# Minibinder mutants against the Rhodobacterales tail terminator

Target, the tail terminator from Rhodobacterales: MIRESDISDALAARLEEVVGIPAIIWENEDAEPNPEEEYIVVELVRLPPQDATLNGDGTVQRGFMQAAVLTELGQLARRGERLAENIAEHFPKALKLAVPGGKITINRPAFIGKGYRDGTHWRVPVHIHYQAS

Starting binder: NNMTPEEKIQRLWELFNQMNFYKGQLHSAAAEYKYILRRYRNEPDLMSKQERKDAIKRMKELVKEMKVVAKKYKKVAKKFEKAKQ

The predicted pose of the binder on its target:
Amino acid sequence: MIRESDISDALAARLEEVVGIPAIIWENEDAEPNPEEEYIVVELVRLPPQDATLNGDGTVQRGFMQAAVLTELGQLARRGERLAENIAEHFPKALKLAVPGGKITINRPAFIGKGYRDGTHWRVPVHIHYQAS
Amino acid sequence: NNMTPEEKIQRLWELFNQMNFYKGQLHSAAAEYKYILRRYRNEPDLMSKQERKDAIKRMKELVKEMKVVAKKYKKVAKKFEKAKQ
């Protein structure tokens, strides 16, 4: 079994490679950034593992990461969308990331959700679905 | 129910986004509440009598709004946890 902390570390490290990416904050942080600041909020959602074989040795860990782009209100929504597109392009389907004990595979095209207001910011969510085995 | 694997994943993303939408509404209401309260407590000499009355009224409206949104959030969160099964 792959450690969940290694999965989150690998996904975060890949996300940090996106050119021009603003500061990354995890969703569980109690932060109140300035309205003028841009940042990425990351949340990892684990799903129940999936058995691949009857003998149970093919267990597949799975879930998704949401990388939400937060930009200043009053800017055109296109800025948040462009950053979201850069993130999505950096996580193409079939991408593989090495981790201790196996690999992470991005098993779906990244999905960019509808933007909306979140406090003093505009939020554009990016969903990155993965499996690990 | 005969959802395909892809439909199930899309459902999960929709529920998760709906949860975060309600959290965003709570975050927005809390930010406005904090701003009004800070001004009311720390800068009262910069507010007219009417502005002080309006501030109290608005803060009460925000508390009521937050209670409604929190209930909606809890309902969607239960659906999300069930859908993860």

All structures and outcomes here were computed, not measured in an assay.

Mutant 1. The binder received aspartate in place of Glu6 and Asn20, histidine in place of Phe21 and serine in place of Lys34. These first-helix residues had contacted target Arg108, Gln66, Tyr116 and Glu32, respectively. The mutant was predicted to rank far below the parent sequence as a binder. No reliable pose emerged. Disrupting the salt bridges at positions 6 and 34 may have contributed, but no change was isolated.

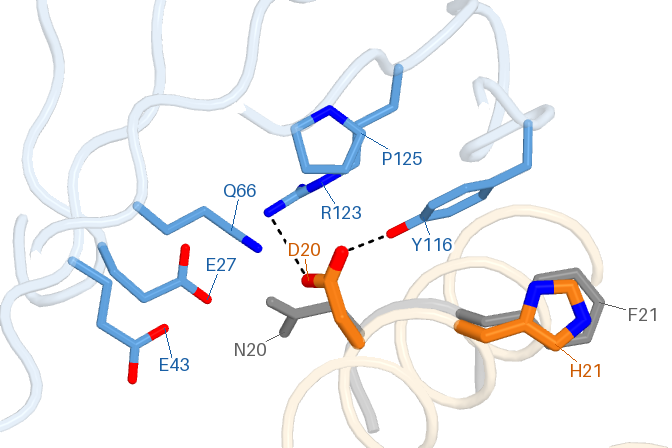
Aspartate in place of Asn20 and histidine in place of Phe21 near target Gln66 and Tyr116, with old side chains gray, new ones orange and target residues blue. Only one of the repeated predictions is pictured each time, with dashes for its possible hydrogen bonds; the text follows the consensus of the predictions, so the two can differ.

Mutant 2. This had leucine in place of Ile9 and Phe16, tyrosine in place of Trp13 and glutamate in place of Gly24. Ile9 had touched target Arg108 and His129, both aromatics had packed around target Phe64, and Gly24 had grazed target Asp118. Afterwards, predicted affinity was about the same. Tyr13 hydrogen-bonded to target His129 and Leu16 still met target Val45 and Phe64, so the smaller side chains apparently preserved enough packing.

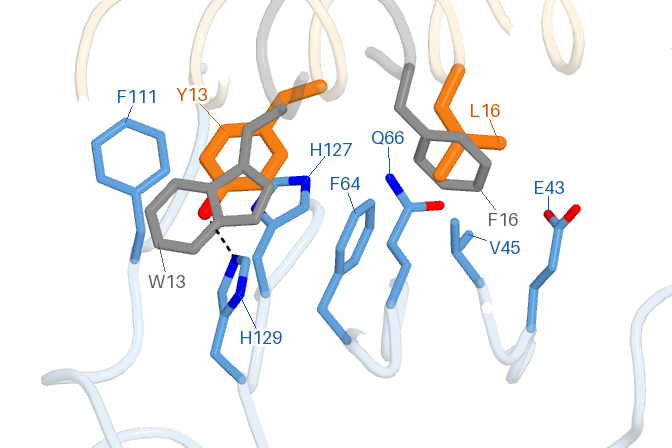
Tyrosine in place of Trp13 and leucine in place of Phe16 near target Val45, Phe64 and His129.

Mutant 3. Leucine in place of Ile9, beside target Arg108 and His129, came with isoleucine in place of Val63, a second-helix residue without steady target contact. The predicted effect on affinity was detrimental. Leu9 lost target Arg108, and binder Asn17 lost its hydrogen bond to target Gln66. Ile63 stayed off the interface, so any effect it had was probably indirect.

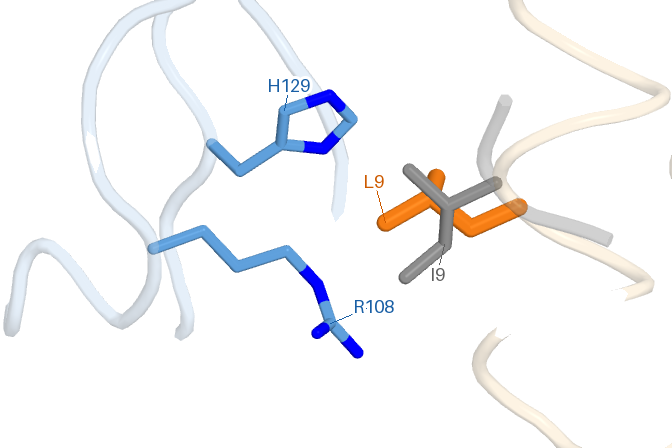
Leucine in place of Ile9 near target Arg108 and His129.

Mutant 4. The changes were proline in place of Asn17, which had hydrogen-bonded to target Gln66 and His127, and tyrosine in place of Phe80, which had rested on target Val45 and Phe64. The takeaway was that predicted binding deteriorated sharply. The complex could not be modelled with confidence. Proline disrupts helical backbone hydrogen bonds, making it the likelier cause, though it was not tested alone.

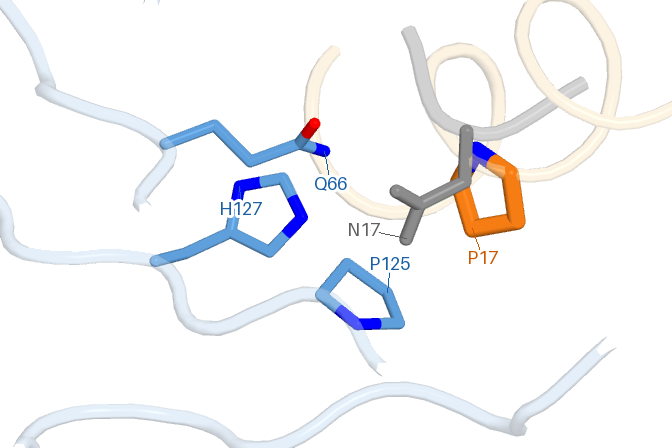
Proline in place of Asn17, laid onto the parent's pose, near target Gln66 and His127.

Mutant 5. This combined tryptophan in place of Glu6, isoleucine in place of Phe16, methionine in place of Asn17 and histidine in place of Ser28. The originals had touched target Arg108, Phe64, Gln66 and Gly119, respectively, among others. Following these changes, predicted binding was greatly reduced. The pose was uncertain, and replacing several polar contacts at once may have cost too much.

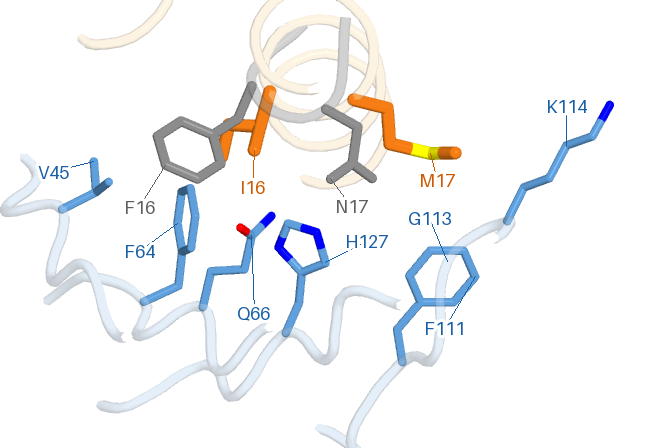
Methionine in place of Asn17 and isoleucine in place of Phe16, laid onto the parent's pose, near target Phe64, Gln66 and His127.

Mutant 6. The binder took leucine in place of both Phe21, which had packed against target Tyr116, and Lys23, which had formed a salt bridge with target Glu27. With these introduced, predicted affinity fell steeply. No dependable pose was found. Leucine offers neither a ring nor a charge, and either loss could have mattered.

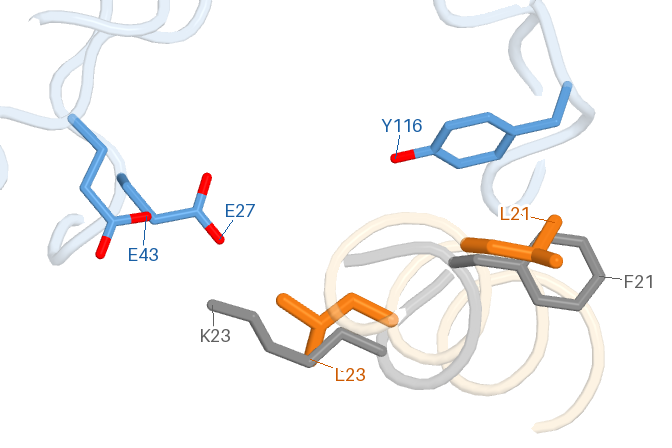
Leucine in place of Phe21 and Lys23, laid onto the parent's pose, near target Tyr116 and Glu27.

Mutant 7. Aspartate in place of Trp13 was paired with glutamine in place of Asn17. Trp13 had covered target Phe64, Phe111, His127 and His129, while Asn17 had hydrogen-bonded to target Gln66 and His127. The mutant was predicted to rank above the parent sequence and replaced it. Asp13 hydrogen-bonded to both histidines, and the longer Gln17 reached the backbone of target Lys114. The histidine pair may have suited a carboxylate better than a bulky ring, although the two changes were not separated.

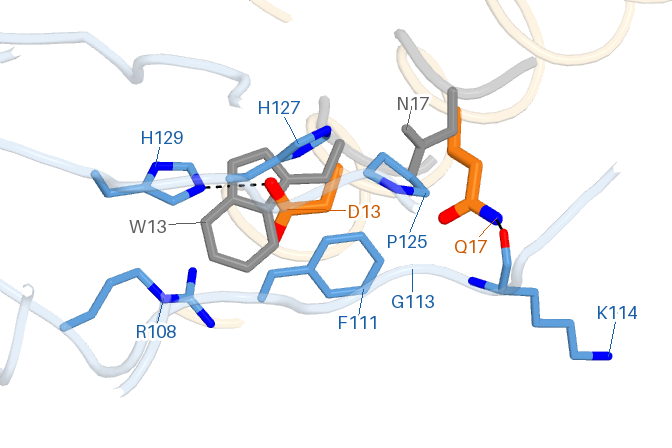
Aspartate in place of Trp13 and glutamine in place of Asn17 near target Lys114, His127 and His129.

Mutant 8. The sole change was leucine in place of Asp13, the partner of target His127 and His129. After it, predicted affinity was lower. Leu13 packed against both histidines and target Phe64 but could not hydrogen-bond, and binder Gln17 lost its backbone bond to target Lys114. Packing evidently did not compensate for the polar contacts.

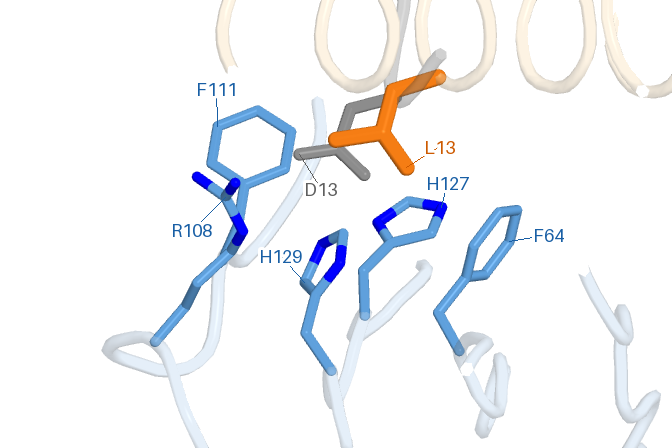
Leucine in place of Asp13 near target Phe64, His127 and His129.

Mutant 9. Leucine in place of Asp13, at the target's histidine pair, was joined by leucine in place of the terminal Gln85, which had only brushed target Pro48. The expected effect on affinity was detrimental. The same hydrogen bonds disappeared and Leu85 made little contact, pointing again to position 13.

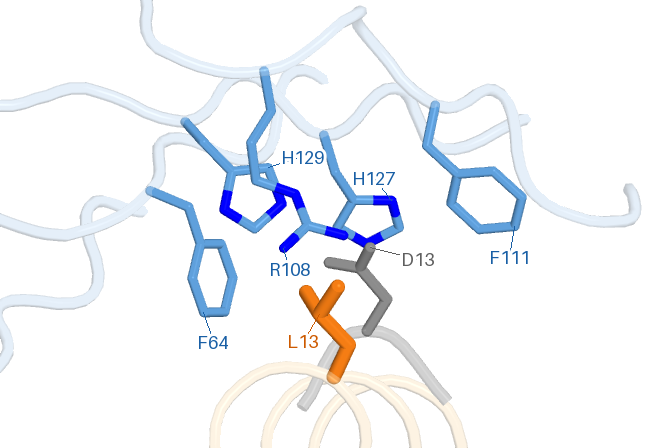
Leucine in place of Asp13 near target Phe111, His127 and His129.

Mutant 10. This had arginine in place of Lys84, which had leaned on target Leu47 from the end of the second helix. The upshot was that predicted binding held steady, and the change was not kept. Arg84 retained that contact and hydrogen-bonded to the backbone of target Arg46. A bond so near the chain end may have been worth little.

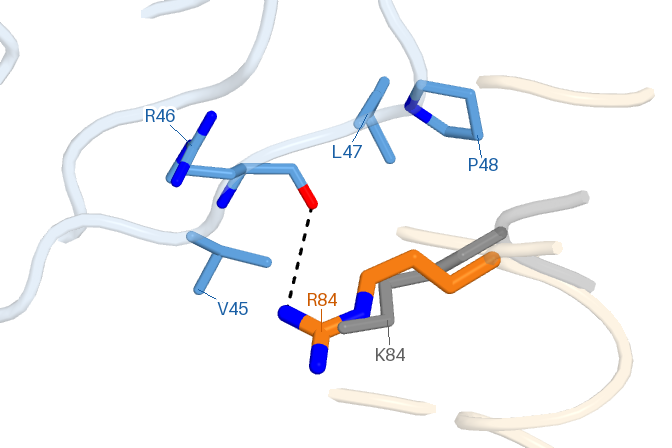
Arginine in place of Lys84 near target Arg46 and Leu47.

Mutant 11. Leucine in place of Ile9 came with glutamine in place of Ser28. Ile9 had contacted target Arg108 and His129, and Ser28 had hydrogen-bonded to the backbone of target Gly119. Following these changes, modelled binding was reduced. Leu9 shifted to target Leu47, while Gln28 lost the backbone bond, perhaps being too long for so close a contact.

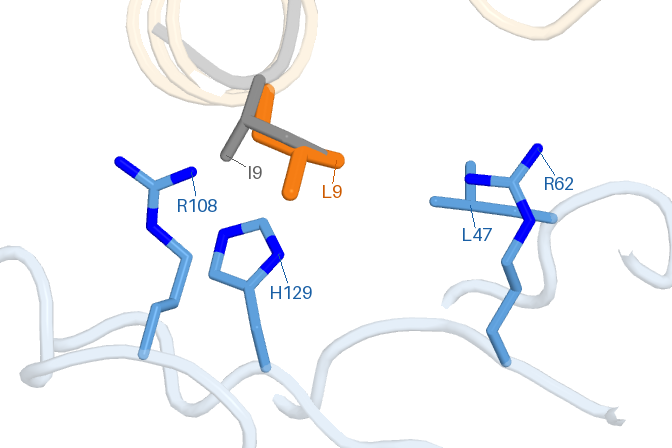
Leucine in place of Ile9 near target Leu47, Arg108 and His129.

Mutant 12. The changes were alanine in place of Gly24, which had skimmed the target from Tyr116 to Gly119, and arginine in place of His27, which had hydrogen-bonded to target Asp118. With both introduced, predicted affinity rose, and this became the parent sequence. Ala24 packed against target Tyr116 and Asp118, and Arg27 formed a salt bridge with Asp118 despite the like charge of nearby target Arg123. A snugger fit, alanine's helix preference or the charge pair could each have helped.

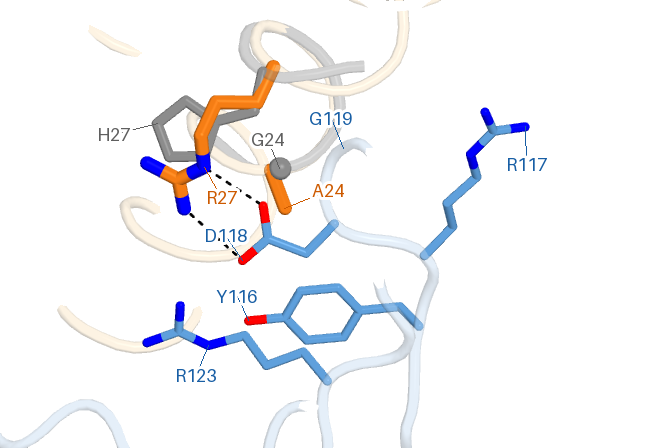
Alanine in place of Gly24 and arginine in place of His27 near target Tyr116, Asp118 and Arg123.

Mutant 13. The binder received aspartate in place of Gln10, which had hydrogen-bonded to target Arg108. It was predicted to outrank the parent sequence, and the change was carried forward. Asp10 formed a salt bridge with that arginine, as did binder Glu6. Charge pairing probably outweighed the hydrogen bond lost between binder Asn20 and target Glu43.

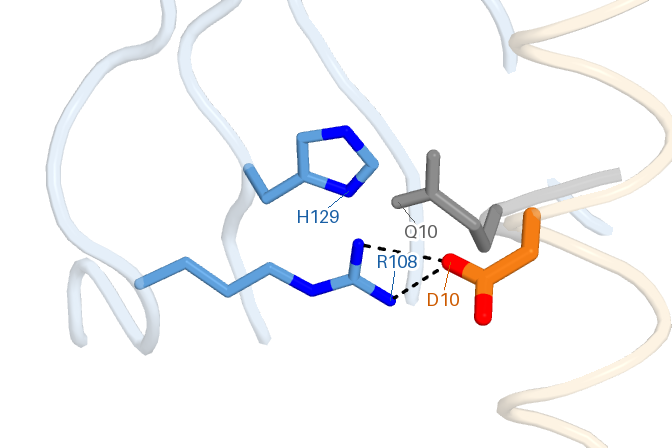
Aspartate in place of Gln10 near target Arg108 and His129.

Mutant 14. Leucine in place of Ile9 was tested alone, the isoleucine now lying against target Leu47 and Gly63. Afterwards, computed affinity was essentially the same, and the parent sequence stayed. Leu9 kept both contacts and added target Arg62, suggesting that either shape fitted here.

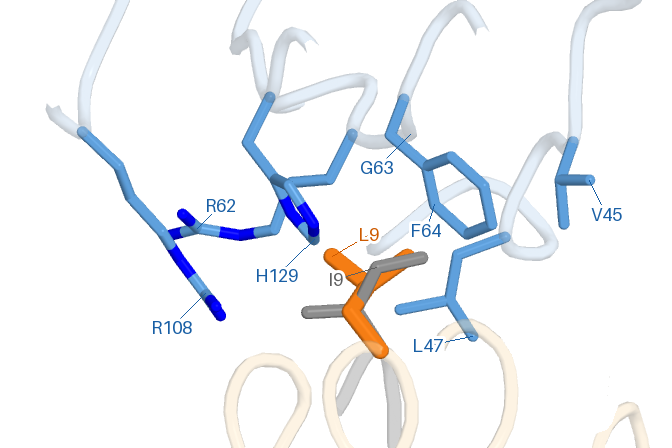
Leucine in place of Ile9 near target Leu47, Arg62 and Gly63.

Mutant 15. This had tyrosine in place of Phe21 and arginine in place of Lys84, which had packed against target Tyr116 and Pro48, respectively. No real effect on affinity was expected, and neither change was kept. Tyr21 preserved the aromatic contact, its hydroxyl apparently adding nothing, while Arg84 only grazed the target.

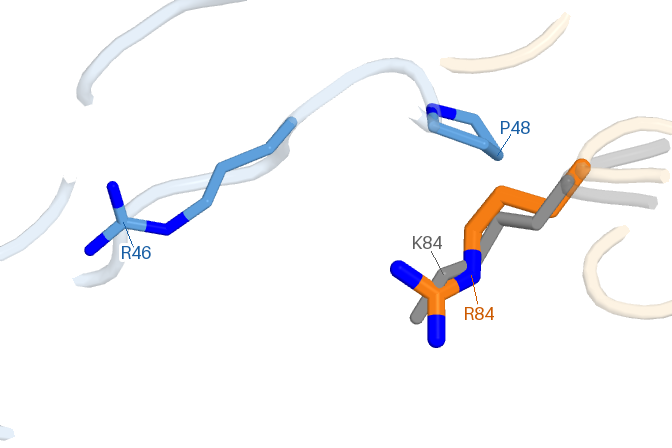
Arginine in place of Lys84 near target Arg46 and Pro48.

Mutant 16. This combined leucine in place of Ile9, serine in place of Asn20, threonine in place of Ser28 and arginine in place of Lys84. The originals had touched target Leu47 and Gly63, Gln66, Arg117 and Gly119, and Pro48, respectively. The takeaway was that predicted binding improved, and all four were kept. Ser20 and Thr28 maintained hydrogen bonds to target Gln66 and Gly119, Leu9 added target Arg62, and Arg84 bonded to the backbone of target Arg46. Leu9 and Arg84 had each been neutral alone, hinting at positions 20 and 28 or a joint effect, but the contacts did not explain the gain.

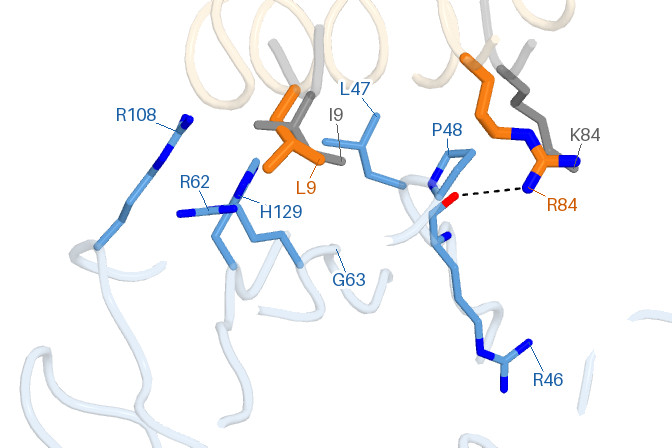
Leucine in place of Ile9 and arginine in place of Lys84 near target Arg46, Leu47 and Arg62.

Mutant 17. The change was valine in place of Leu9, which had touched target Leu47, Arg62 and Gly63. Following it, predicted binding was practically unaltered, and leucine stayed. Val9 reached only Leu47, while binder Glu6 gained a salt bridge with target Arg62, possibly offsetting the lost packing.

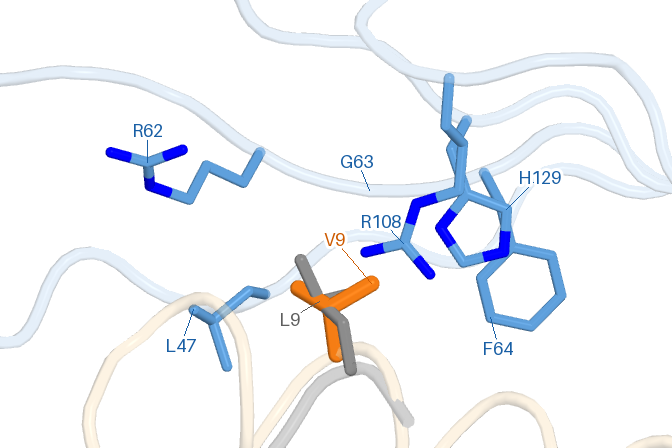
Valine in place of Leu9 near target Leu47, Arg62 and Gly63.

The best design was mutant 16, predicted to bind far better than the starting binder, with a confidently modelled interface: NNMTPEEKLDRLDELFQQMSFYKAQLRTAAAEYKYILRRYRNEPDLMSKQERKDAIKRMKELVKEMKVVAKKYKKVAKKFEKARQ

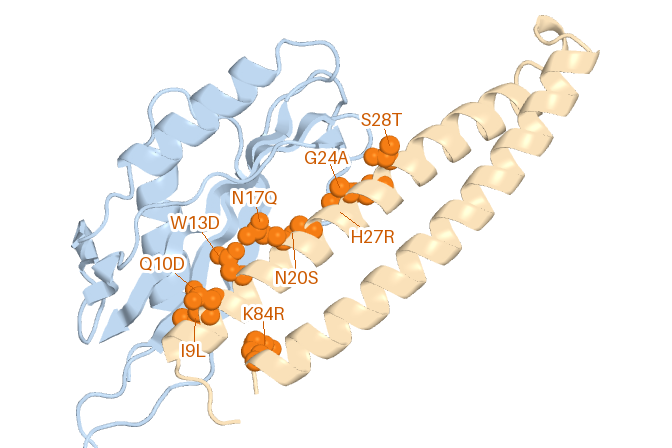
The final complex, with the target pale blue, the binder pale orange and side chains that differ from the start as orange spheres.

The predictions favored a binder whose first helix matched the target's polar groups. The clearest preferences were Asp10 facing target Arg108 and Asp13 hydrogen-bonding to target His127 and His129. Favored only within combinations were Gln17, Ala24 against target Tyr116, Arg27 paired with target Asp118, and small hydroxyl side chains at 20 and 28 for target Gln66 and the Gly119 backbone.

Nonpolar packing came from binder Phe16 and Phe80 around target Val45, an aromatic at 21 against target Tyr116, and an aliphatic residue at 9 against target Leu47, where size mattered little. The predictions argued directly against leucine at 13. Less certainly, since other changes came along, they disfavored proline within the first helix, long or bulky side chains at 28, and giving up both the ring at 21 and the salt bridge from binder Lys23 to target Glu27.